# Tuning a minibinder against an ASCH domain-containing protein

The target is an ASCH domain-containing protein from Desulfovibrionaceae.

Target sequence: MKKERPLFMTLKTEHYMPFRSGEKRYEIRPYGARWNEETCRIGRLASVSHGYQKKGRLIRVVTDFKKISGSLLMEADKVAVKAIWGAEALEKEYALTYC

Starting binder: NDANFLRGLSEDERESLRRSIREWIRRVRRNGSPDQRRRAFRRMVRRLRAYGGDEFADFLEREVRAQ

Backbone model:
Amino acid sequence: MKKERPLFMTLKTEHYMPFRSGEKRYEIRPYGARWNEETCRIGRLASVSHGYQKKGRLIRVVTDFKKISGSLLMEADKVAVKAIWGAEALEKEYALTYC
Amino acid sequence: NDANFLRGLSEDERESLRRSIREWIRRVRRNGSPDQRRRAFRRMVRRLRAYGGDEFADFLEREVRAQ
Repeated sequence: MKKERPLFMTLKTEHYMPFRSGEKRYEIRPYGARWNEETCRIGRLASVSHGYQKKGRLIRVVTDFKKISGSLLMEADKVAVKAIWGAEALEKEYALTYC
Repeated sequence: NDANFLRGLSEDERESLRRSIREWIRRVRRNGSPDQRRRAFRRMVRRLRAYGGDEFADFLEREVRAQ
């Protein structure tokens, strides 16, 4: 039986720290071939890294997954995705991976 | 890609994983038939042990038994 590698997620400091503290329980990525129901399936182990640092890696279990329109995100998440992709970000779909 | 990467976790990282496992157990218990739940628990135990996570597999088994 082949081992499945953990779902790898690299986070910048401002996103990693809330995730490490437990304040943030999900990661938002563009929905698509890399981030979908199969790649983020419930029960898969996830490795959450602080940038490219080797220390501080978090190992979690994917507990839920949601595909959601940018227009339906919580306001704080709308602000975050707009800062990256502009107003058009709200017209995209996002993968929310809980872990 | 260390095959035993669950062995080198700090205590904070270990507690984080235990909490994540408890959340996953709760989700499994809310869904599926008794057979599906048993299969999910067995599969996770195997997965954890495959990465050197015997302590986490033992933890999972204790949490499931303690209901």

Every structure and binding change described here is a computational prediction, not an experimental observation.

## 1. E13T/M44Q

What happens with one mutation in each binder helix, E13T/M44Q?

Prediction: Computed binding goes up, and this variant becomes the current lead. Binder Glu13 only grazes the target, whereas Thr13 hydrogen-bonds to the backbone of target Arg57 and rests against Ile59. Binder Gln44 replaces methionine's packing against target Gly43 with a hydrogen bond to its backbone. Both polar groups find partners, but neither mutation can be credited alone.

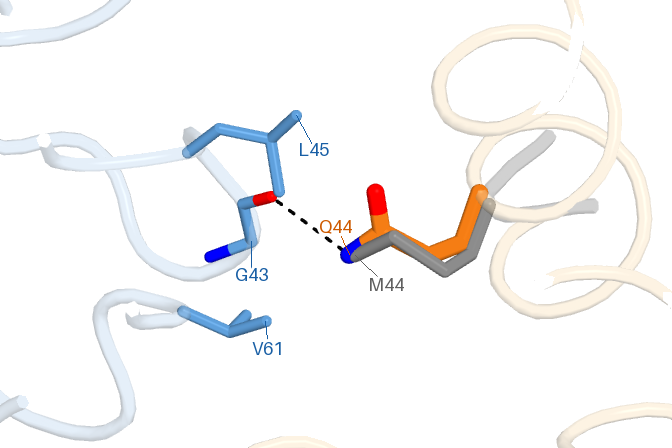
M44Q near target Gly43, Leu45 and Val61, with the old side chain gray, the new one orange and target residues blue. Dashes in these pictures mark polar contacts in a single prediction; only those that persist from model to model count as bonds in the text.

## 2. L6D/T13F

How does L6D/T13F, in the binder's opening loop and first helix, fare?

Prediction: It scores below the current lead. Binder Leu6 lies against target Leu45 and Ile59, greasy partners ill suited to a charge, and Asp6 makes no lasting contact. Binder Phe13 spreads over target residues 57 to 59 but cannot make threonine's hydrogen bond. Either change could be responsible.

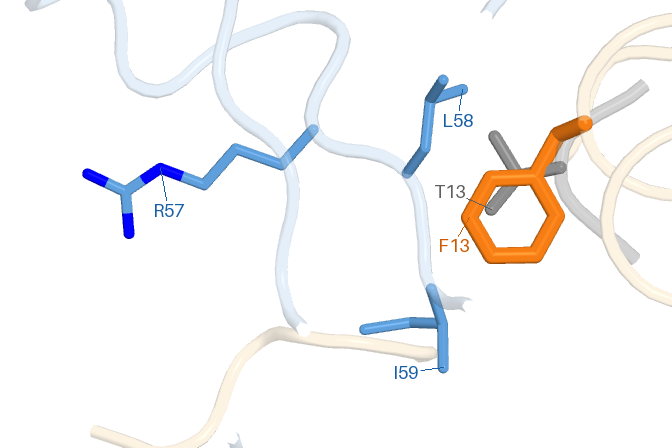
T13F beside target Arg57, Leu58 and Ile59.

## 3. E23H/R27E

What if E23H/R27E changes two charges on the first helix?

Prediction: The modelled interface deteriorates. Binder His23 loses glutamate's salt bridge to target Arg25. Binder Arg27 hydrogen-bonds to the backbone of target Thr63 and pairs with Asp64, while Glu27 merely brushes Thr63. Reversing the charge near an aspartate is a plausible culprit, though it is not tested alone.

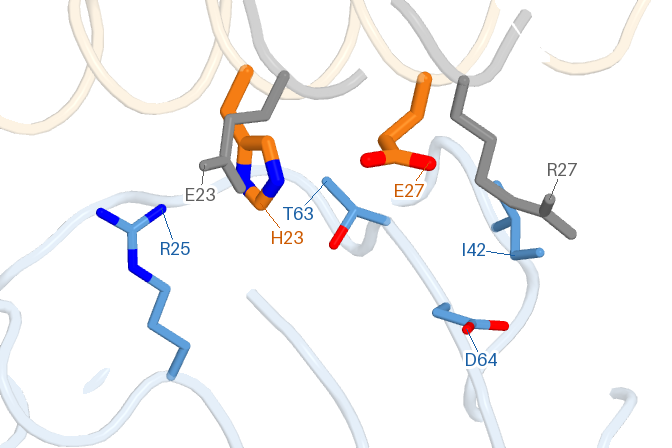
E23H/R27E with target Arg25, Ile42, Thr63 and Asp64.

## 4. S16N

Does S16N, a larger polar residue in the first helix, make a difference?

Prediction: Computed binding is essentially unchanged, so the current lead stays. Binder Asn16 keeps serine's hydrogen bond to target Arg60 and adds contact with Leu58. Either polar side chain seems to serve.

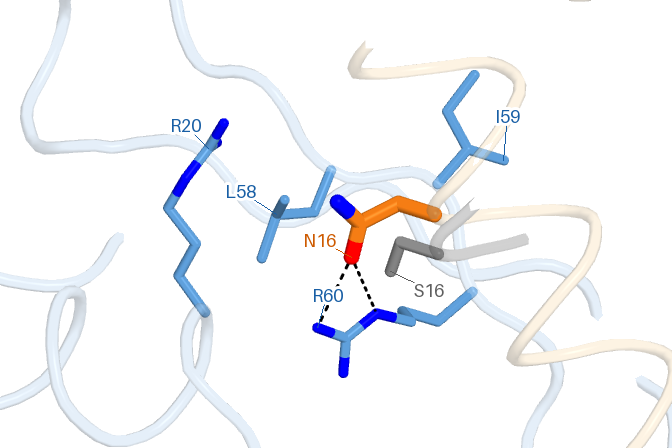
S16N near target Leu58, Ile59 and Arg60.

## 5. A3G/L17E

What follows from A3G/L17E, in the opening loop and first helix?

Prediction: This is expected to be a far weaker binder, and it cannot be placed reliably on the target. In the current lead, binder Ala3 only skims target Lys3, while binder Leu17 sits against target Ile59 and Arg60. Putting a charge into that packed site is the likelier problem, but glycine may also loosen the loop.

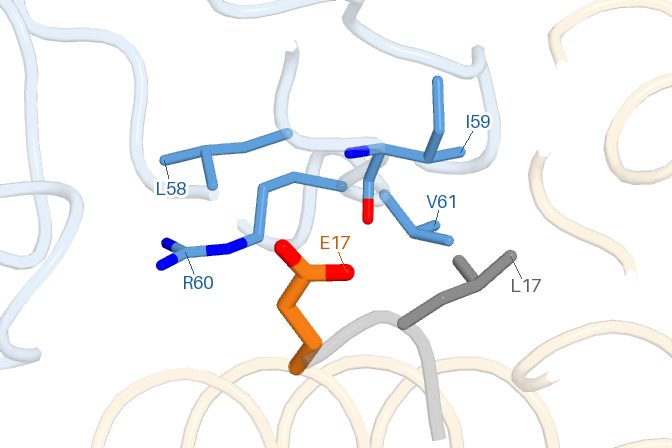
L17E with target Leu58, Ile59, Arg60 and Val61.

## 6. Y51F

What does removing a hydroxyl from the second helix with Y51F do?

Prediction: Computed binding goes up, making this the current lead. Binder Phe51 gives up tyrosine's hydrogen bond to the backbone of target Glu4, keeps contact with Lys3, Pro6 and Leu45, and adds Arg5. A polar group must shed water to bind, so a plain ring may suit this partly nonpolar patch better.

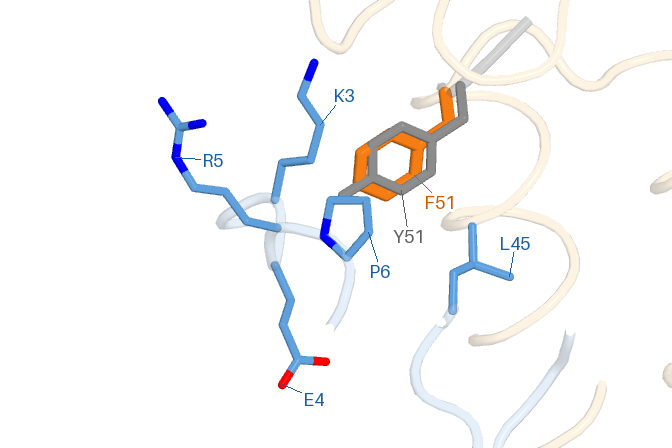
Y51F against target residues Lys3 to Pro6 and Leu45.

## 7. R43A

Does trimming a long side chain from the second helix with R43A matter?

Prediction: The variant scores about level with the current lead and is not kept. Neither arginine nor alanine at binder position 43 makes a lasting contact with the target, which probably explains the indifference.

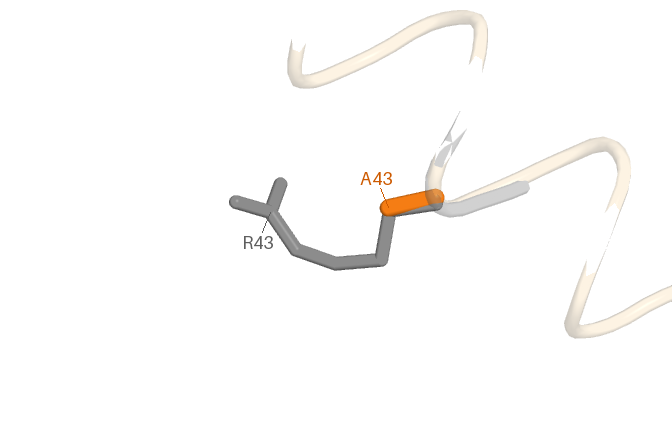
R43A, with no target residue close enough to be drawn.

## 8. F5L/S20P

How about F5L/S20P, in the opening loop and the middle of the first helix?

Prediction: Predicted binding is reduced. Binder Leu5 retains target Pro6 and Ile59 but loses phenylalanine's contacts with Phe8 and Ser47. Binder Pro20 lacks serine's hydrogen bond to the backbone of target Val61, and proline tends to distort helices. The bond from binder Ser16 to target Arg60 is also lost. The two mutations' effects cannot be separated.

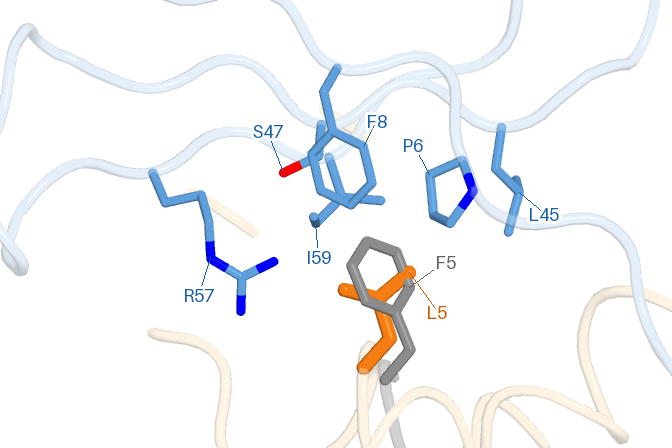
F5L among target Pro6, Phe8, Ser47 and Ile59.

## 9. E23D/W24F

What comes of shrinking two first-helix neighbours with E23D/W24F?

Prediction: The modelled interface improves, and the variant becomes the current lead. Binder Phe24 keeps tryptophan's contacts with target Gly43 and Val61 and adds Ile42. Binder Asp23 only brushes target Thr63, which the glutamate leans on. Binder Gln44 and Arg47 now also press against target Gly43. The smaller ring may allow a closer fit, though neither mutation is tested separately.

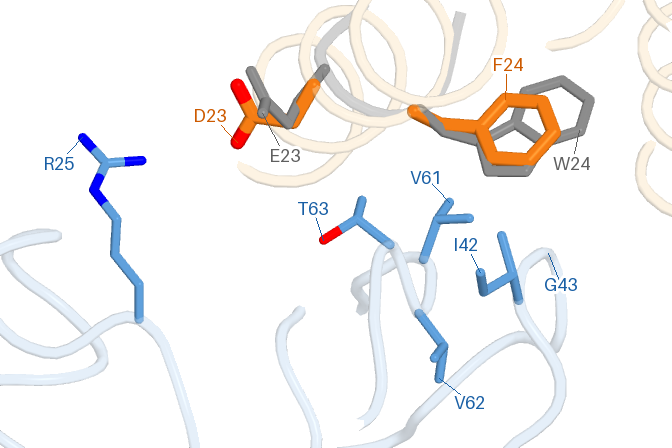
E23D/W24F with target Arg25, Ile42, Gly43, Val61 and Thr63.

## 10. E11P/T13E

What does E11P/T13E do near the start of the first helix?

Prediction: Computed binding holds about steady, and the current lead stays. Binder position 11 makes no lasting target contact either way. Binder Glu13 trades threonine's bond to the backbone of target Arg57 for a salt bridge with the same residue, apparently an even exchange.

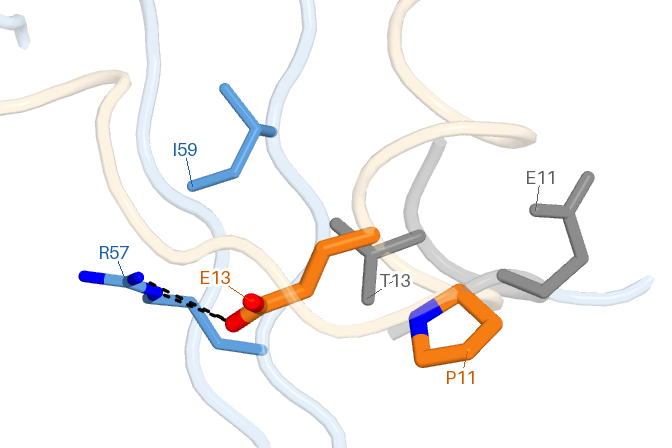
E11P/T13E near target Arg57 and Ile59.

## 11. S20F

What if S20F puts an aromatic ring midway along the first helix?

Prediction: Predicted binding is sharply reduced, and no dependable bound arrangement emerges. In the current lead, binder Ser20 nestles against target Arg60 and hydrogen-bonds to the backbone of Val61. Phenylalanine cannot make that bond and is probably too bulky for a spot so close to the target's strand.

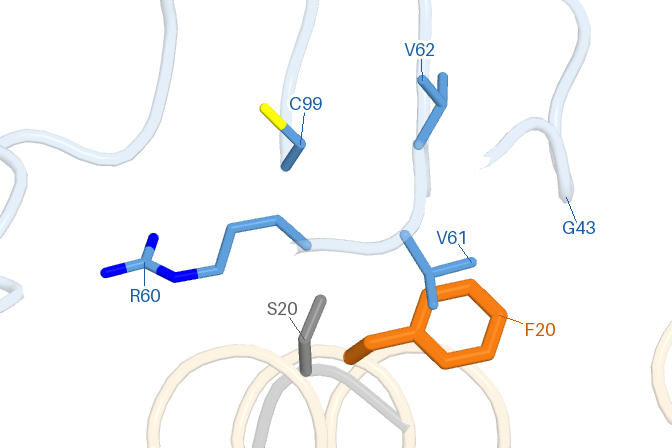
S20F laid onto the earlier design's pose, near target Arg60, Val61 and Val62.

## 12. D12E

Does lengthening an acidic side chain in the first helix with D12E change anything?

Prediction: The variant scores about the same as the current lead and is not adopted. Binder Asp12 hardly reaches target Arg20, while Glu12 forms a salt bridge with it. Ion pairs at an interface's edge compete with water, which may be why this one adds no clear benefit.

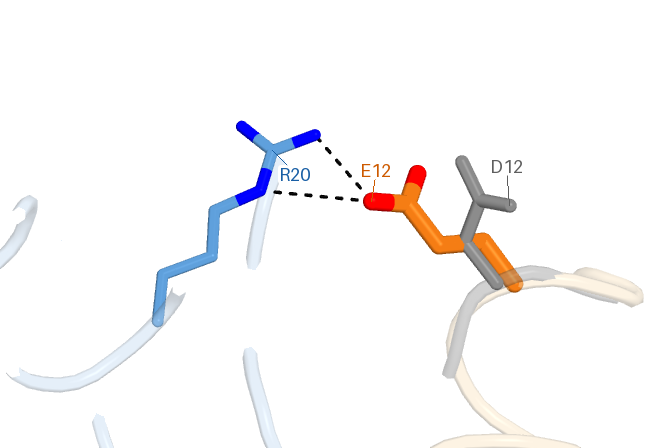
D12E beside target Arg20.

## 13. T13E

What does T13E do on its own?

Prediction: Predicted binding is practically unchanged, so threonine stays. Binder Glu13 again forms a salt bridge with target Arg57 and touches Ile59. Since this restores the starting residue at no clear cost, M44Q may explain the first variant's gain, although the surrounding sequence has since changed.

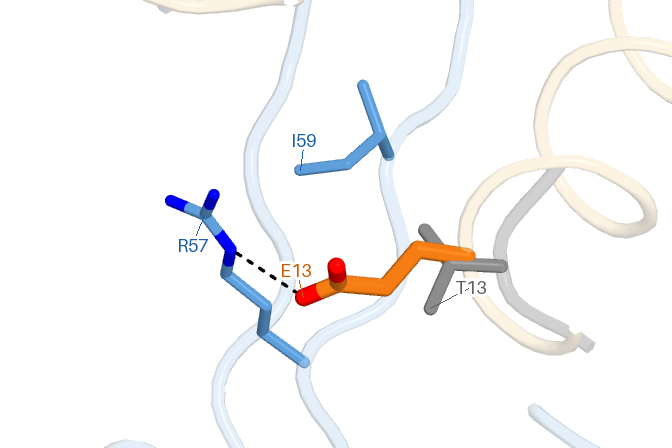
T13E with target Arg57 and Ile59.

## 14. S16A

What happens when S16A removes a hydroxyl from the first helix?

Prediction: Computed binding goes down. Binder Ala16 loses the hydrogen bond to target Arg60 and makes only glancing contact with it and Ile59. Asparagine preserves both the bond and the computed binding, so the bond itself seems to matter.

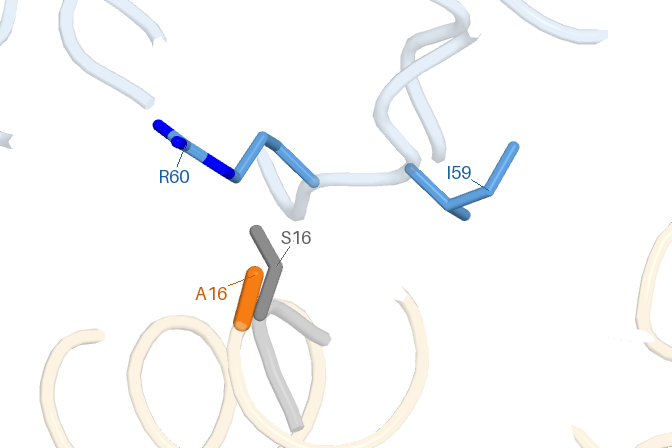
S16A near target Ile59 and Arg60.

## 15. R27L/R30D

How does replacing two arginines late in the first helix, R27L/R30D, turn out?

Prediction: This is expected to be a weaker binder. Binder Leu27 lies against target Ile42 and Thr63 but forfeits the backbone hydrogen bond to Thr63 and the salt bridge to Asp64. Binder Asp30 loses arginine's faint contact with that same aspartate. As with E23H/R27E, the results suggest that this acidic spot prefers a positive partner.

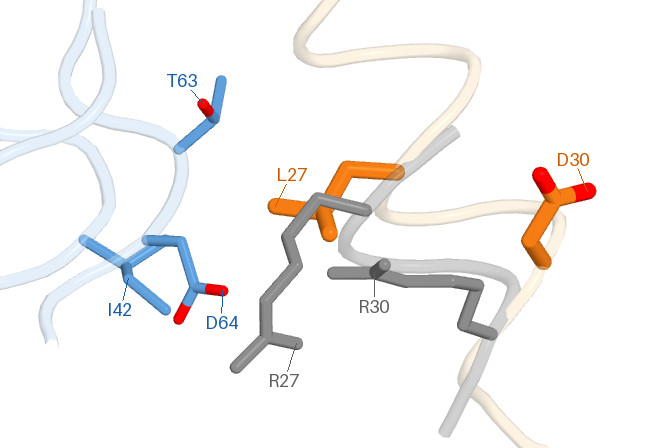
R27L/R30D with target Ile42, Thr63 and Asp64.

## 16. S16A/F51Y

What if a hydroxyl leaves the first helix and another joins the second, in S16A/F51Y?

Prediction: The variant scores far below the current lead. Binder Ala16 again lacks the bond to target Arg60. Binder Tyr51 regains its bond to the backbone of target Glu4 but loses contact with Arg5. The drop exceeds that of S16A alone, consistent with phenylalanine being preferred at position 51.

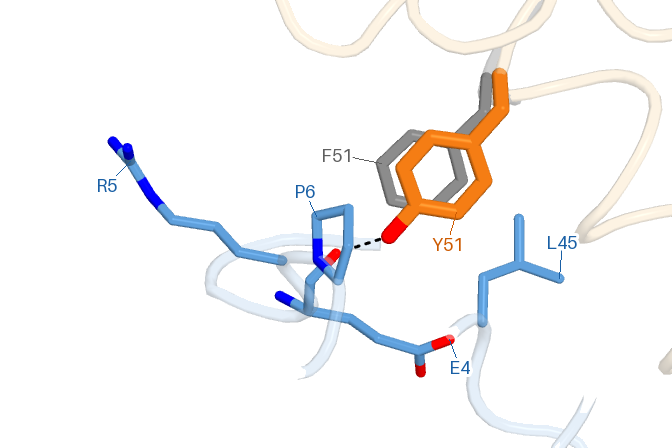
F51Y with target Glu4, Arg5, Pro6 and Leu45.

## 17. F5Y/I21N

What do two more polar side chains, F5Y/I21N, bring to the opening loop and first helix?

Prediction: The modelled interface deteriorates. Binder Tyr5 gains hydrogen bonds to target Ser47 and Arg57 but loses contact with Leu45. Binder position 21 only grazes target Val61 either way. The contacts do not settle the cause: lost packing could contribute, as could asparagine's poorer fit to a helix.

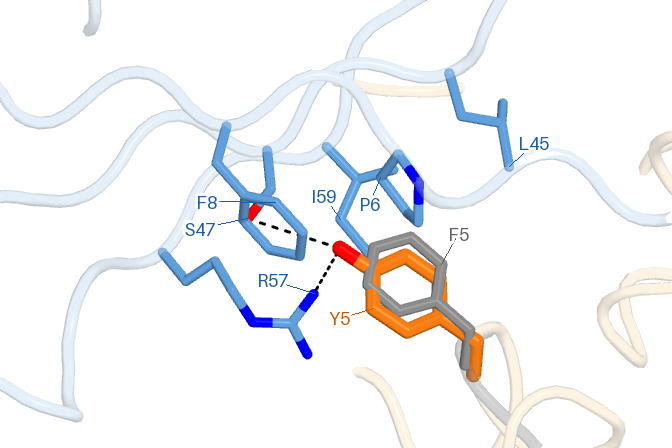
F5Y among target Pro6, Leu45, Ser47, Arg57 and Ile59.

## What this target wants

The best design carries E13T/E23D/W24F/M44Q/Y51F and is expected to be a far stronger binder than the start, with a confidently modelled interface.

Final binder: NDANFLRGLSEDTRESLRRSIRDFIRRVRRNGSPDQRRRAFRRQVRRLRAFGGDEFADFLEREVRAQ

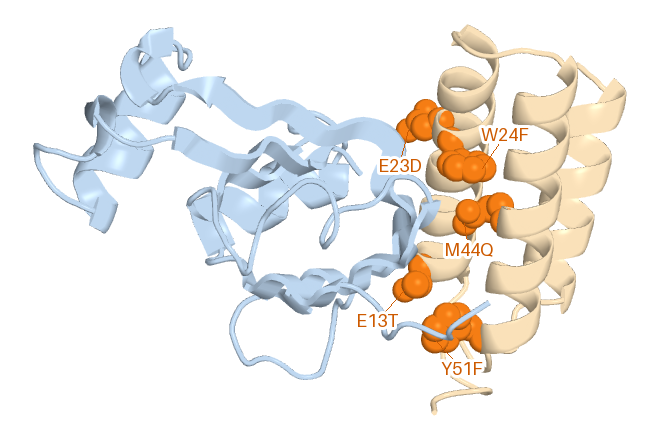
The final complex, with the target pale blue, the binder pale orange and the side chains that differ from the start as orange spheres.

The predictions favor nonpolar binder side chains over the target's greasy surface: Phe5, Leu6, Leu9 and Leu17 around target Ile59, Phe24 against target Ile42, Gly43 and Val61, and Phe51 against target Pro6 and Leu45.

They also favor well-placed polar groups. Binder position 16 suits serine or asparagine, bonding to target Arg60, and position 20 suits a small serine that reaches the backbone of target Val61. Binder Arg27 engages target Thr63 and Asp64, while binder Gln44 and Arg47 bond to the backbone of target Gly43. Binder position 13 accepts threonine or glutamate, and the changes tried at 11, 12 and 43 matter little.

The predictions disfavor bulk at binder position 20, alanine at 16 and tyrosine at 51. Paired mutations also caution, less conclusively, against acids at 6 or 17, proline at 20, and replacing Phe5 or Arg27. An extra hydrogen bond or salt bridge does not by itself guarantee better computed binding.